Engineer: The target is a metalloregulator ArsR/SmtB family transcription factor from Actinomycetota.

Target sequence: MPKDLNCCSPLSDQRLSKPNTEQLAVGFAALSDPIRLKVFNIIASSPTEEVCACNLVKPVGRSQPTVSHHLKVLREAGLITSTKRGTWVWYRINTDRLSELRDVLR

Starting nanobody: QVQLQESGGGLVQAGGSLRLSCAASGSTSSIYFTGWYRQAPGKEREFVAAIFSDGSTQYADSVKGRFTISRDNAKNTVYLQMNSLKPEDTAVYYCAVKLRGSLLGRYWGQGTQVTVSS

The predicted pose of the binder on its target:
Amino acid sequence: MPKDLNCCSPLSDQRLSKPNTEQLAVGFAALSDPIRLKVFNIIASSPTEEVCACNLVKPVGRSQPTVSHHLKVLREAGLITSTKRGTWVWYRINTDRLSELRDVLR
Amino acid sequence: QVQLQESGGGLVQAGGSLRLSCAASGSTSSIYFTGWYRQAPGKEREFVAAIFSDGSTQYADSVKGRFTISRDNAKNTVYLQMNSLKPEDTAVYYCAVKLRGSLLGRYWGQGTQVTVSS
């Protein structure tokens, strides 16, 4: 609906490219679920900057498979990274990726 | 917005003590926790201790029994009492605050150098 889009001048010469919009949409979609956002916030709020998968189930208040699903979605979107240490996986926020999402909203 | 000022660093002999201070100003009523972190040359920054708004504390294993975090609400200041210091405690020490409900991370101070000579 291009009713008022052709007025005066473009809103910005800094329009996002199609590959960038697709990549950013993956990030925003990953944060658009209330349970997944809670998982993300718990990791972001840990003083140790890393959270063991073993410590996420109780504060999220969902089953282990549900928490694992949300972690997978966050990881595949690039919002968290993981490191395996022994039998447990540890997660941290990918601050570069989070900053990309923040910056398009400023 | 929160501004943080660390102080109390310096040079101390092994076995000695120092007390670091982190004075907070600005919108401090929404602080969820204040934490101390340290970074030695060539190493990644590591967690040292945190004090949460409810008064509970958390410590890294390497400092338990030697370091104590505390808070003076009247001065908006968090302290790190460091006893029985070892050369491996040598690092730049940073305080940071995490605000409730923020996904964007933490406010950081500029750091204060702690050097423990053997």
């Amino acid at each position: 609906m291009p009713k008022d889009l052709n007025c005066c001048s473009p809103l910005s010469d800094q329009r996002l490219s199609k590959p960038n919009t697709e990549q950013l949409a993956v990030g925003f979609a990953a944060l658009s679920d209330p349970i997944r956002l809670k998982v993300f916030n718990i990791i972001a709020s840990s003083p140790t900057e890393e959270v063991c998968a073993c410590n996420l189930v109780k504060p999220v208040g969902r089953s282990q498979p549900t928490v694992s699903h949300h972690l997978k979605v966050l990881r595949e979107a690039g919002l968290i990274t993981s490191t395996k240490r022994g039998t447990w996986v540890w997660y941290r926020i990918n601050t570069d990726r989070l900053s990309e999402l923040r910056d398009v909203l400023r | 917005q929160v501004q943080l000022q660390e102080s109390g660093g310096g040079l101390v002999q092994a076995g000695g003590s120092l007390r670091l201070s982190c004075a907070a100003s600005g919108s401090t009523s929404s602080i969820y926790f204040t934490g101390w972190y340290r970074q030695a040359p060539g190493k990644e920054r590591e967690f040292v201790a945190a004090i949460f708004s409810d008064g509970s504390t958390q410590y890294a294993d390497s400092v338990k029994g030697r370091f104590t975090i505390s808070r003076d609400n009247a001065k908006n200041t968090v302290y790190l009492q460091m006893n029985s210091l070892k050369p491996e405690d040598t690092a730049v020490y940073y305080c940071a605050v995490k605000l409730r409900g923020s996904l964007l991370g933490r406010y950081w101070g500029q750091g204060t150098q702690v050097t423990v000579s053997s």

Analyst: All structures and binding outcomes here are computed, not measured.

Engineer: With each chain numbered sequentially, what do the binder substitutions F52T, Q58T and R106Y do in the first round?

Analyst: Predicted binding is greatly reduced, so the start remains the running best. Originally, binder F52 rests against target P47, Q58 only grazes the target, and binder R106 hydrogen-bonds to the backbone of target A44 and S46. The variant has no reliable pose, and the individual effects can't be separated.

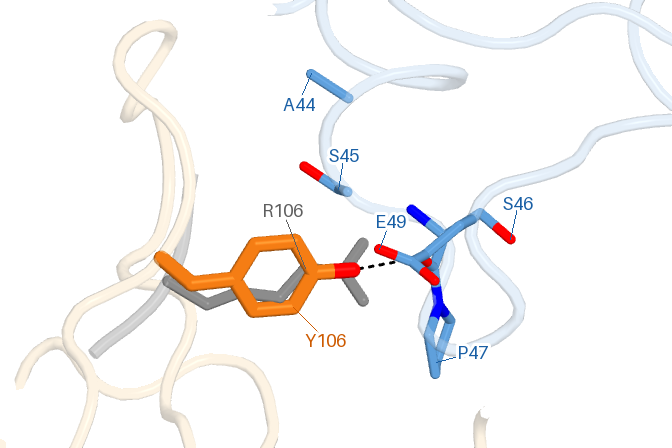
R106Y near target A44, S46 and P47, with the old side chain gray, the new one orange and target residues blue. Here and below, any dashes link polar atoms that lie close in one sampled model; the discussion ignores those that don't recur across predictions.

Engineer: What about Y32L, L103W and R106A?

Analyst: This is expected to be a stronger binder and becomes the running best. In CDR3, leucine 103 met target F40 and N41. Tryptophan also reaches L37, A44 and L98 and hydrogen-bonds to N41, so its broad ring and NH plausibly suit this mostly hydrophobic helical patch. Binder L104 gains target T95 and L32 keeps target S45, while A106 gives up the backbone bonds and binder Y37 loses target E49.

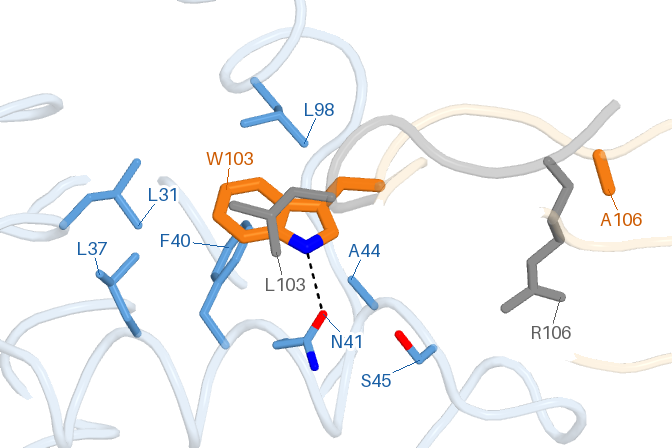
L103W and R106A beside target L37, F40, N41, A44 and L98.

Engineer: And W103A alone?

Analyst: Predicted binding is reduced. Alanine touches only target F40, suggesting that the ring's wider coverage and hydrogen bond matter. W103 stays.

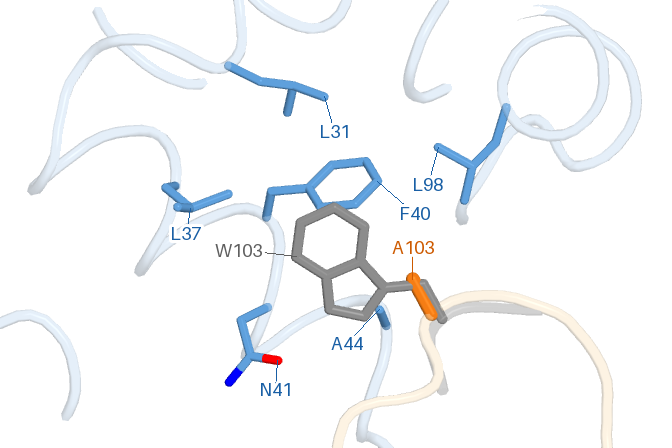
W103A among target L37, F40, N41, A44 and L98.

Engineer: How do L32N, K98G and W103L fare?

Analyst: The variant is expected to be a much weaker binder and is dropped. It replaces the tryptophan, a leucine against target S45 and a lysine that brushes target A44. The model can't place it with confidence, so its new contacts are unknown.

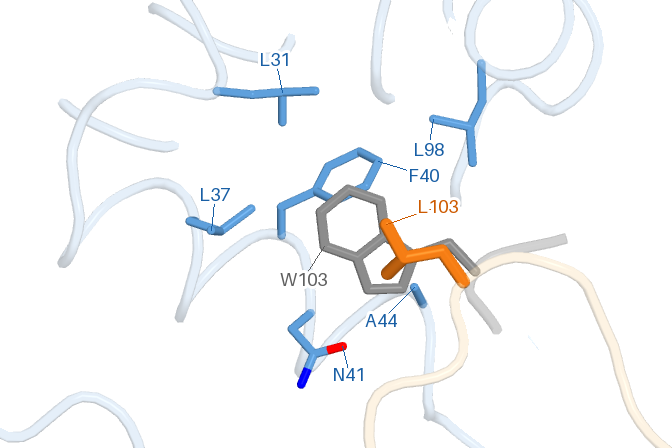
W103L with target L37, F40, N41 and L98.

Engineer: What comes of F33V, A50N, K98M and L104F?

Analyst: Predicted binding is sharply reduced, and none is kept. In the running best, binder F33 and A50 lie against P47 in a target loop, while L104 meets target T95, L98, S99 and R102. Both patches change at once, and without a trustworthy pose the cause stays open.

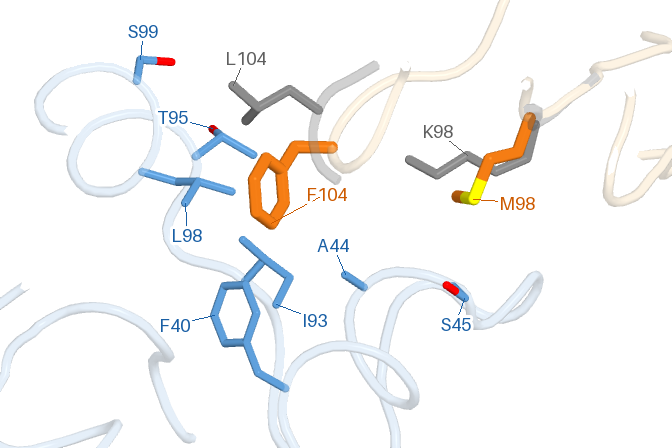
L104F and K98M, laid onto the earlier design's pose, near target A44, T95, L98 and S99.

Engineer: And F33W by itself?

Analyst: Predicted binding is improved, giving a new running best. This CDR1 residue keeps its contacts with target S46 and P47 and adds a hydrogen bond to the S45 backbone. Tryptophan has a ring NH that phenylalanine lacks, which probably explains the gain.

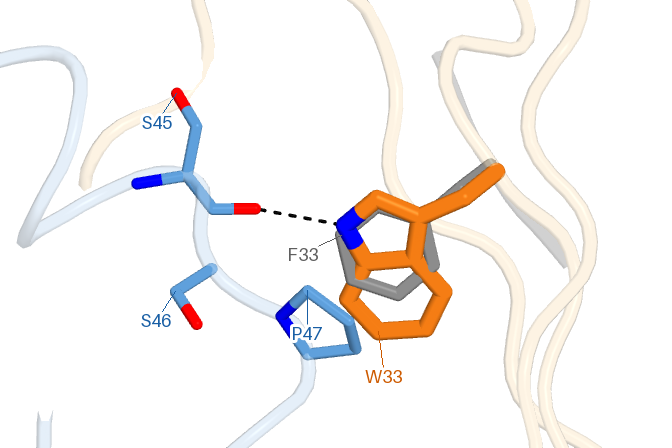
F33W beside target S45, S46 and P47.

Engineer: What happens with L32D, A50V, F52Y and W103L?

Analyst: A much weaker binder is expected, so the running best holds. Binder V50 and Y52 still meet target P47, and position 32 still only skims target S45. Binder L103 loses target A44, L98 and the N41 hydrogen bond, and L104 loses target T95. Those losses may outweigh the gains, which include a salt bridge between binder R45 and target E49.

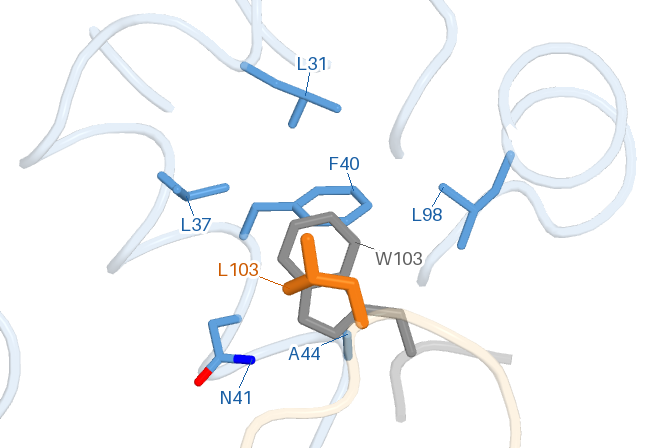
W103L facing target L37, F40, N41, A44 and L98.

Engineer: How about A50V, L99R, G101F and S102R?

Analyst: Predicted binding is improved, and all four enter the running best. Binder V50 in CDR2 offers target P47 a larger hydrophobic side chain, and F101 in CDR3 lies against target N41, where glycine had no lasting contact. Neither new arginine holds a target contact, and binder W33 loses target S46. Added packing is a plausible reason, though no substitution is isolated.

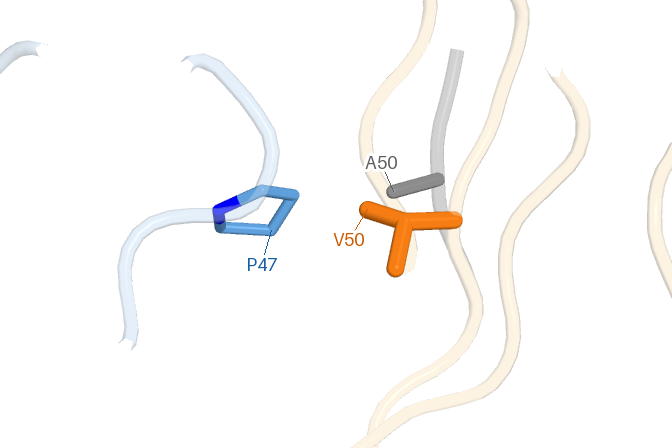
A50V next to target P47.

Engineer: What does a round with V50I, F101L and L104H give?

Analyst: Predicted binding is greatly reduced, and the set is discarded. Binder I50 still meets target P47, but binder F47 no longer does, and L101 only grazes target N41. H104 gains hydrogen bonds to target S99 while losing T95, and binder K98 bonds to the backbone of target A44. The new bonds apparently don't make up for the disturbed packing.

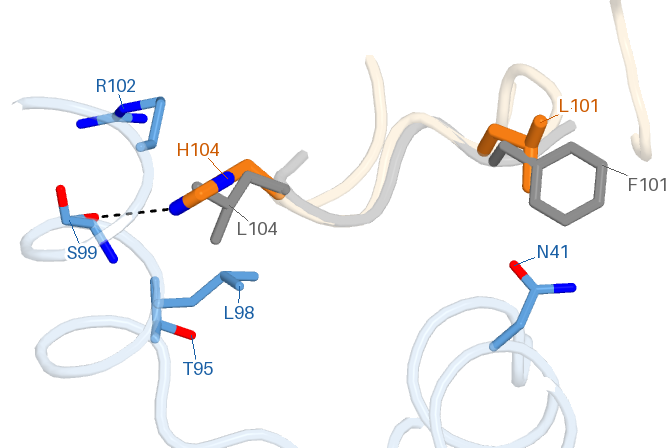
L104H and F101L near target N41, T95, L98, S99 and R102.

Engineer: And F101L on its own?

Analyst: Predicted binding is essentially unchanged, and F101 stays. Leucine makes only glancing contact with target N41, so close ring packing there seems dispensable. That points to V50I, L104H or both in the previous round.

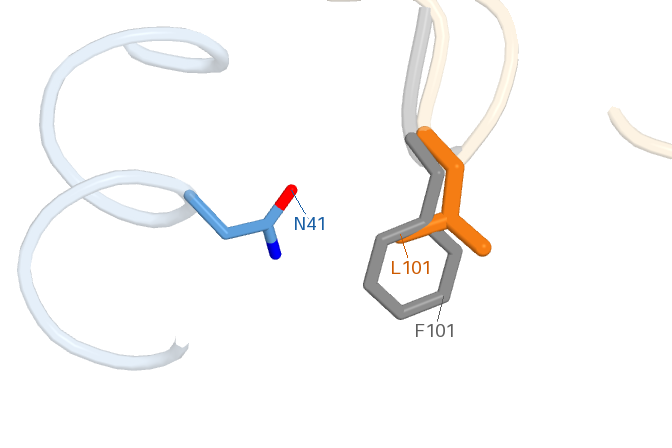
F101L beside target N41.

Engineer: What does L104W do?

Analyst: It is expected to give a much weaker binder, so L104 remains. Tryptophan keeps target L98 and R102 but loses T95. The bulky ring may fit this helical surface less well than branched leucine.

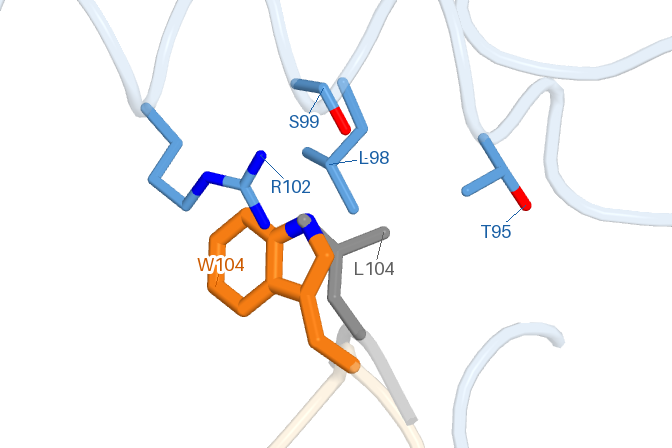
L104W with target T95, L98, S99 and R102.

Engineer: What about L32Y, R99L, F101G and W103L?

Analyst: Predicted binding is strongly reduced, and these reversions aren't kept. Binder Y32 settles against target S45 again, and position 99 still has no stable contact. G101 hardly reaches target N41, and L103 retains only target F40 and N41, without the hydrogen bond. The shrunken CDR3 contact is a likely cause.

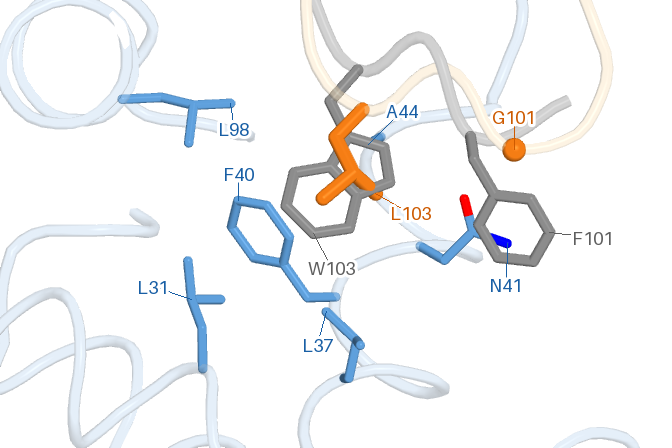
W103L and F101G near target L37, F40, N41, A44 and L98.

Engineer: And F52Y, F101W, W103F and L104V?

Analyst: This is expected to be a weaker binder and is set aside. Binder Y52 keeps target P47, and W101 adds target L37. F103 covers the tryptophan's patch but can't form its hydrogen bond, while V104 reaches only target L98. Either loss could contribute.

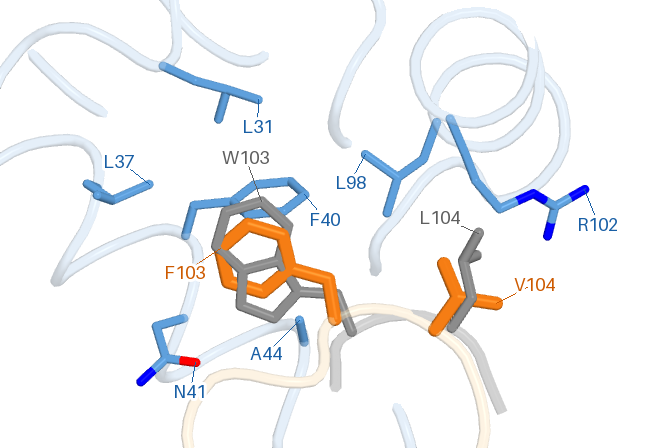
W103F and L104V among target L37, F40, N41, L98 and R102.

Engineer: How does L104T fare?

Analyst: Predicted binding is reduced, so leucine is retained. The shorter, more polar threonine holds target L98 but loses T95 and R102, although binder K98 gains a bond to the backbone of target A44. Taken with L104W, this suggests that the site prefers a medium-sized hydrophobic side chain.

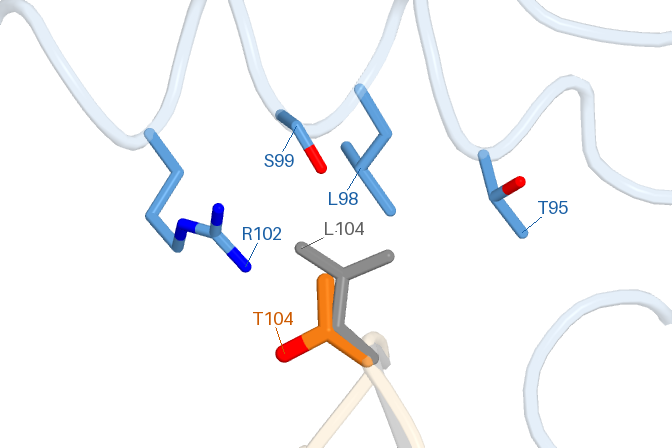
L104T facing target T95, L98, S99 and R102.

Engineer: What about F101H?

Analyst: Predicted binding is greatly reduced, and F101 is kept. Histidine has no lasting contact with target N41, though binder W103 and K98 gain contacts. The contacts don't explain so large a drop, since leucine also loosened that packing at no evident cost. Hydrophobic character may be what counts here.

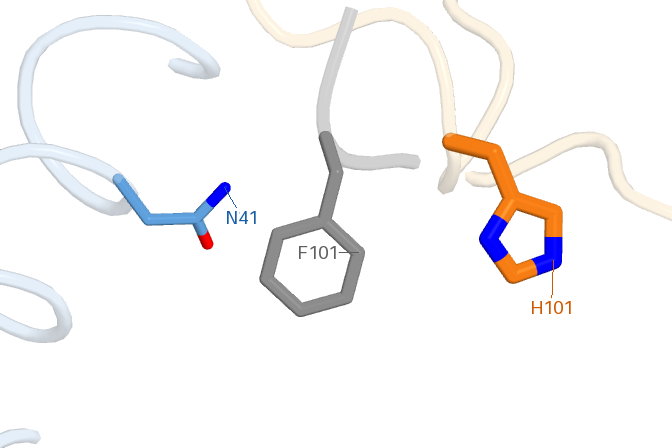
F101H next to target N41.

Engineer: And W103L alone?

Analyst: The variant is expected to be a much weaker binder, so W103 stays. Leucine loses target L37, A44, L98 and the N41 hydrogen bond, and binder F101 slips off N41. This substitution could therefore account for much of the drop in the combinations containing it. Alanine cost less in an earlier design, so size alone may not be the explanation.

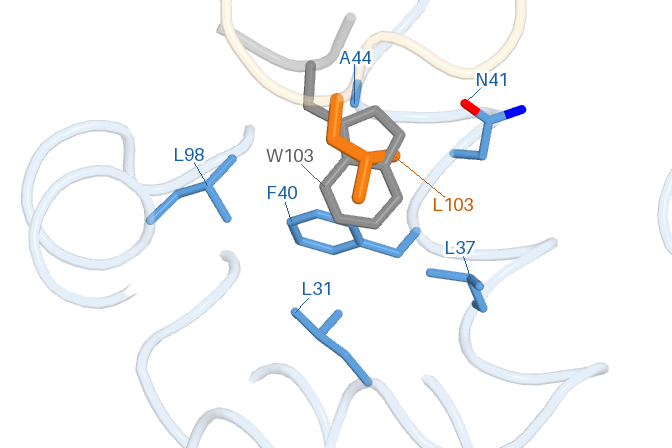
W103L beside target L37, F40, N41, A44 and L98.

Engineer: What do L32Y, V50A, F101G and W103L do together?

Analyst: Predicted binding is sharply reduced, leaving the running best in place. Binder Y32 meets target S45 and A50 keeps target P47, but G101 has no stable contact and L103 touches only target N41. That fits the cost of removing the tryptophan.

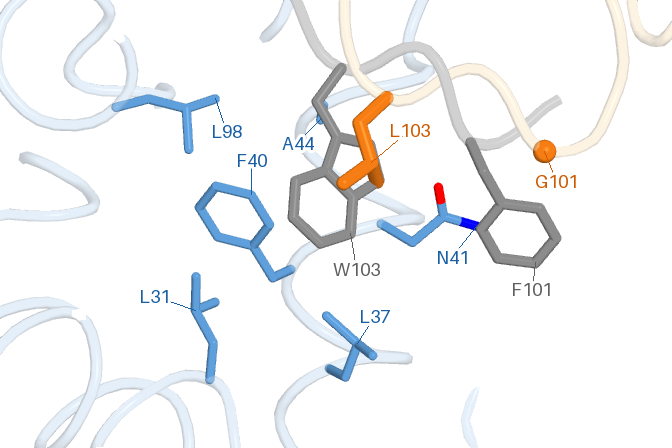
W103L and F101G with target L37, F40, N41 and L98.

Engineer: Which design is best overall?

Analyst: The one carrying Y32L, F33W, A50V, L99R, G101F, S102R, L103W and R106A, which is expected to be a much stronger binder than the start.

Final sequence: QVQLQESGGGLVQAGGSLRLSCAASGSTSSILWTGWYRQAPGKEREFVAVIFSDGSTQYADSVKGRFTISRDNAKNTVYLQMNSLKPEDTAVYYCAVKRRFRWLGAYWGQGTQVTVSS

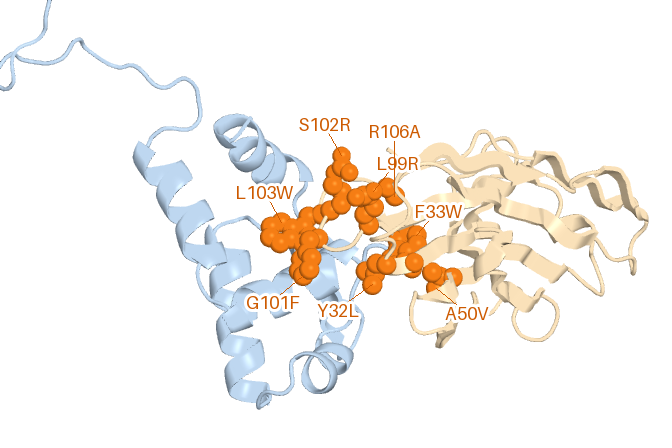
The whole final complex, with the target pale blue, the binder pale orange and side chains that differ from the start as orange spheres.

Engineer: What does this target want from a binder?

Analyst: The predictions favor covering two patches. On the target's helices, they favor tryptophan at binder 103, spanning target L37, F40, A44 and L98 and hydrogen-bonding to N41. Beside it, they prefer leucine at binder 104 against target T95, L98 and R102, and a hydrophobic residue such as phenylalanine or leucine at binder 101.

On the target's loop, they favor surrounding P47 with binder W33, F47, V50 and F52, while binder W33 and Y37 hydrogen-bond to the target backbone. Of these, only position 33 is tested alone.

They disfavor smaller side chains at binder 103, bulky or short polar ones at 104, and histidine at 101. Extra hydrogen bonds or salt bridges don't appear to compensate for lost hydrophobic fit.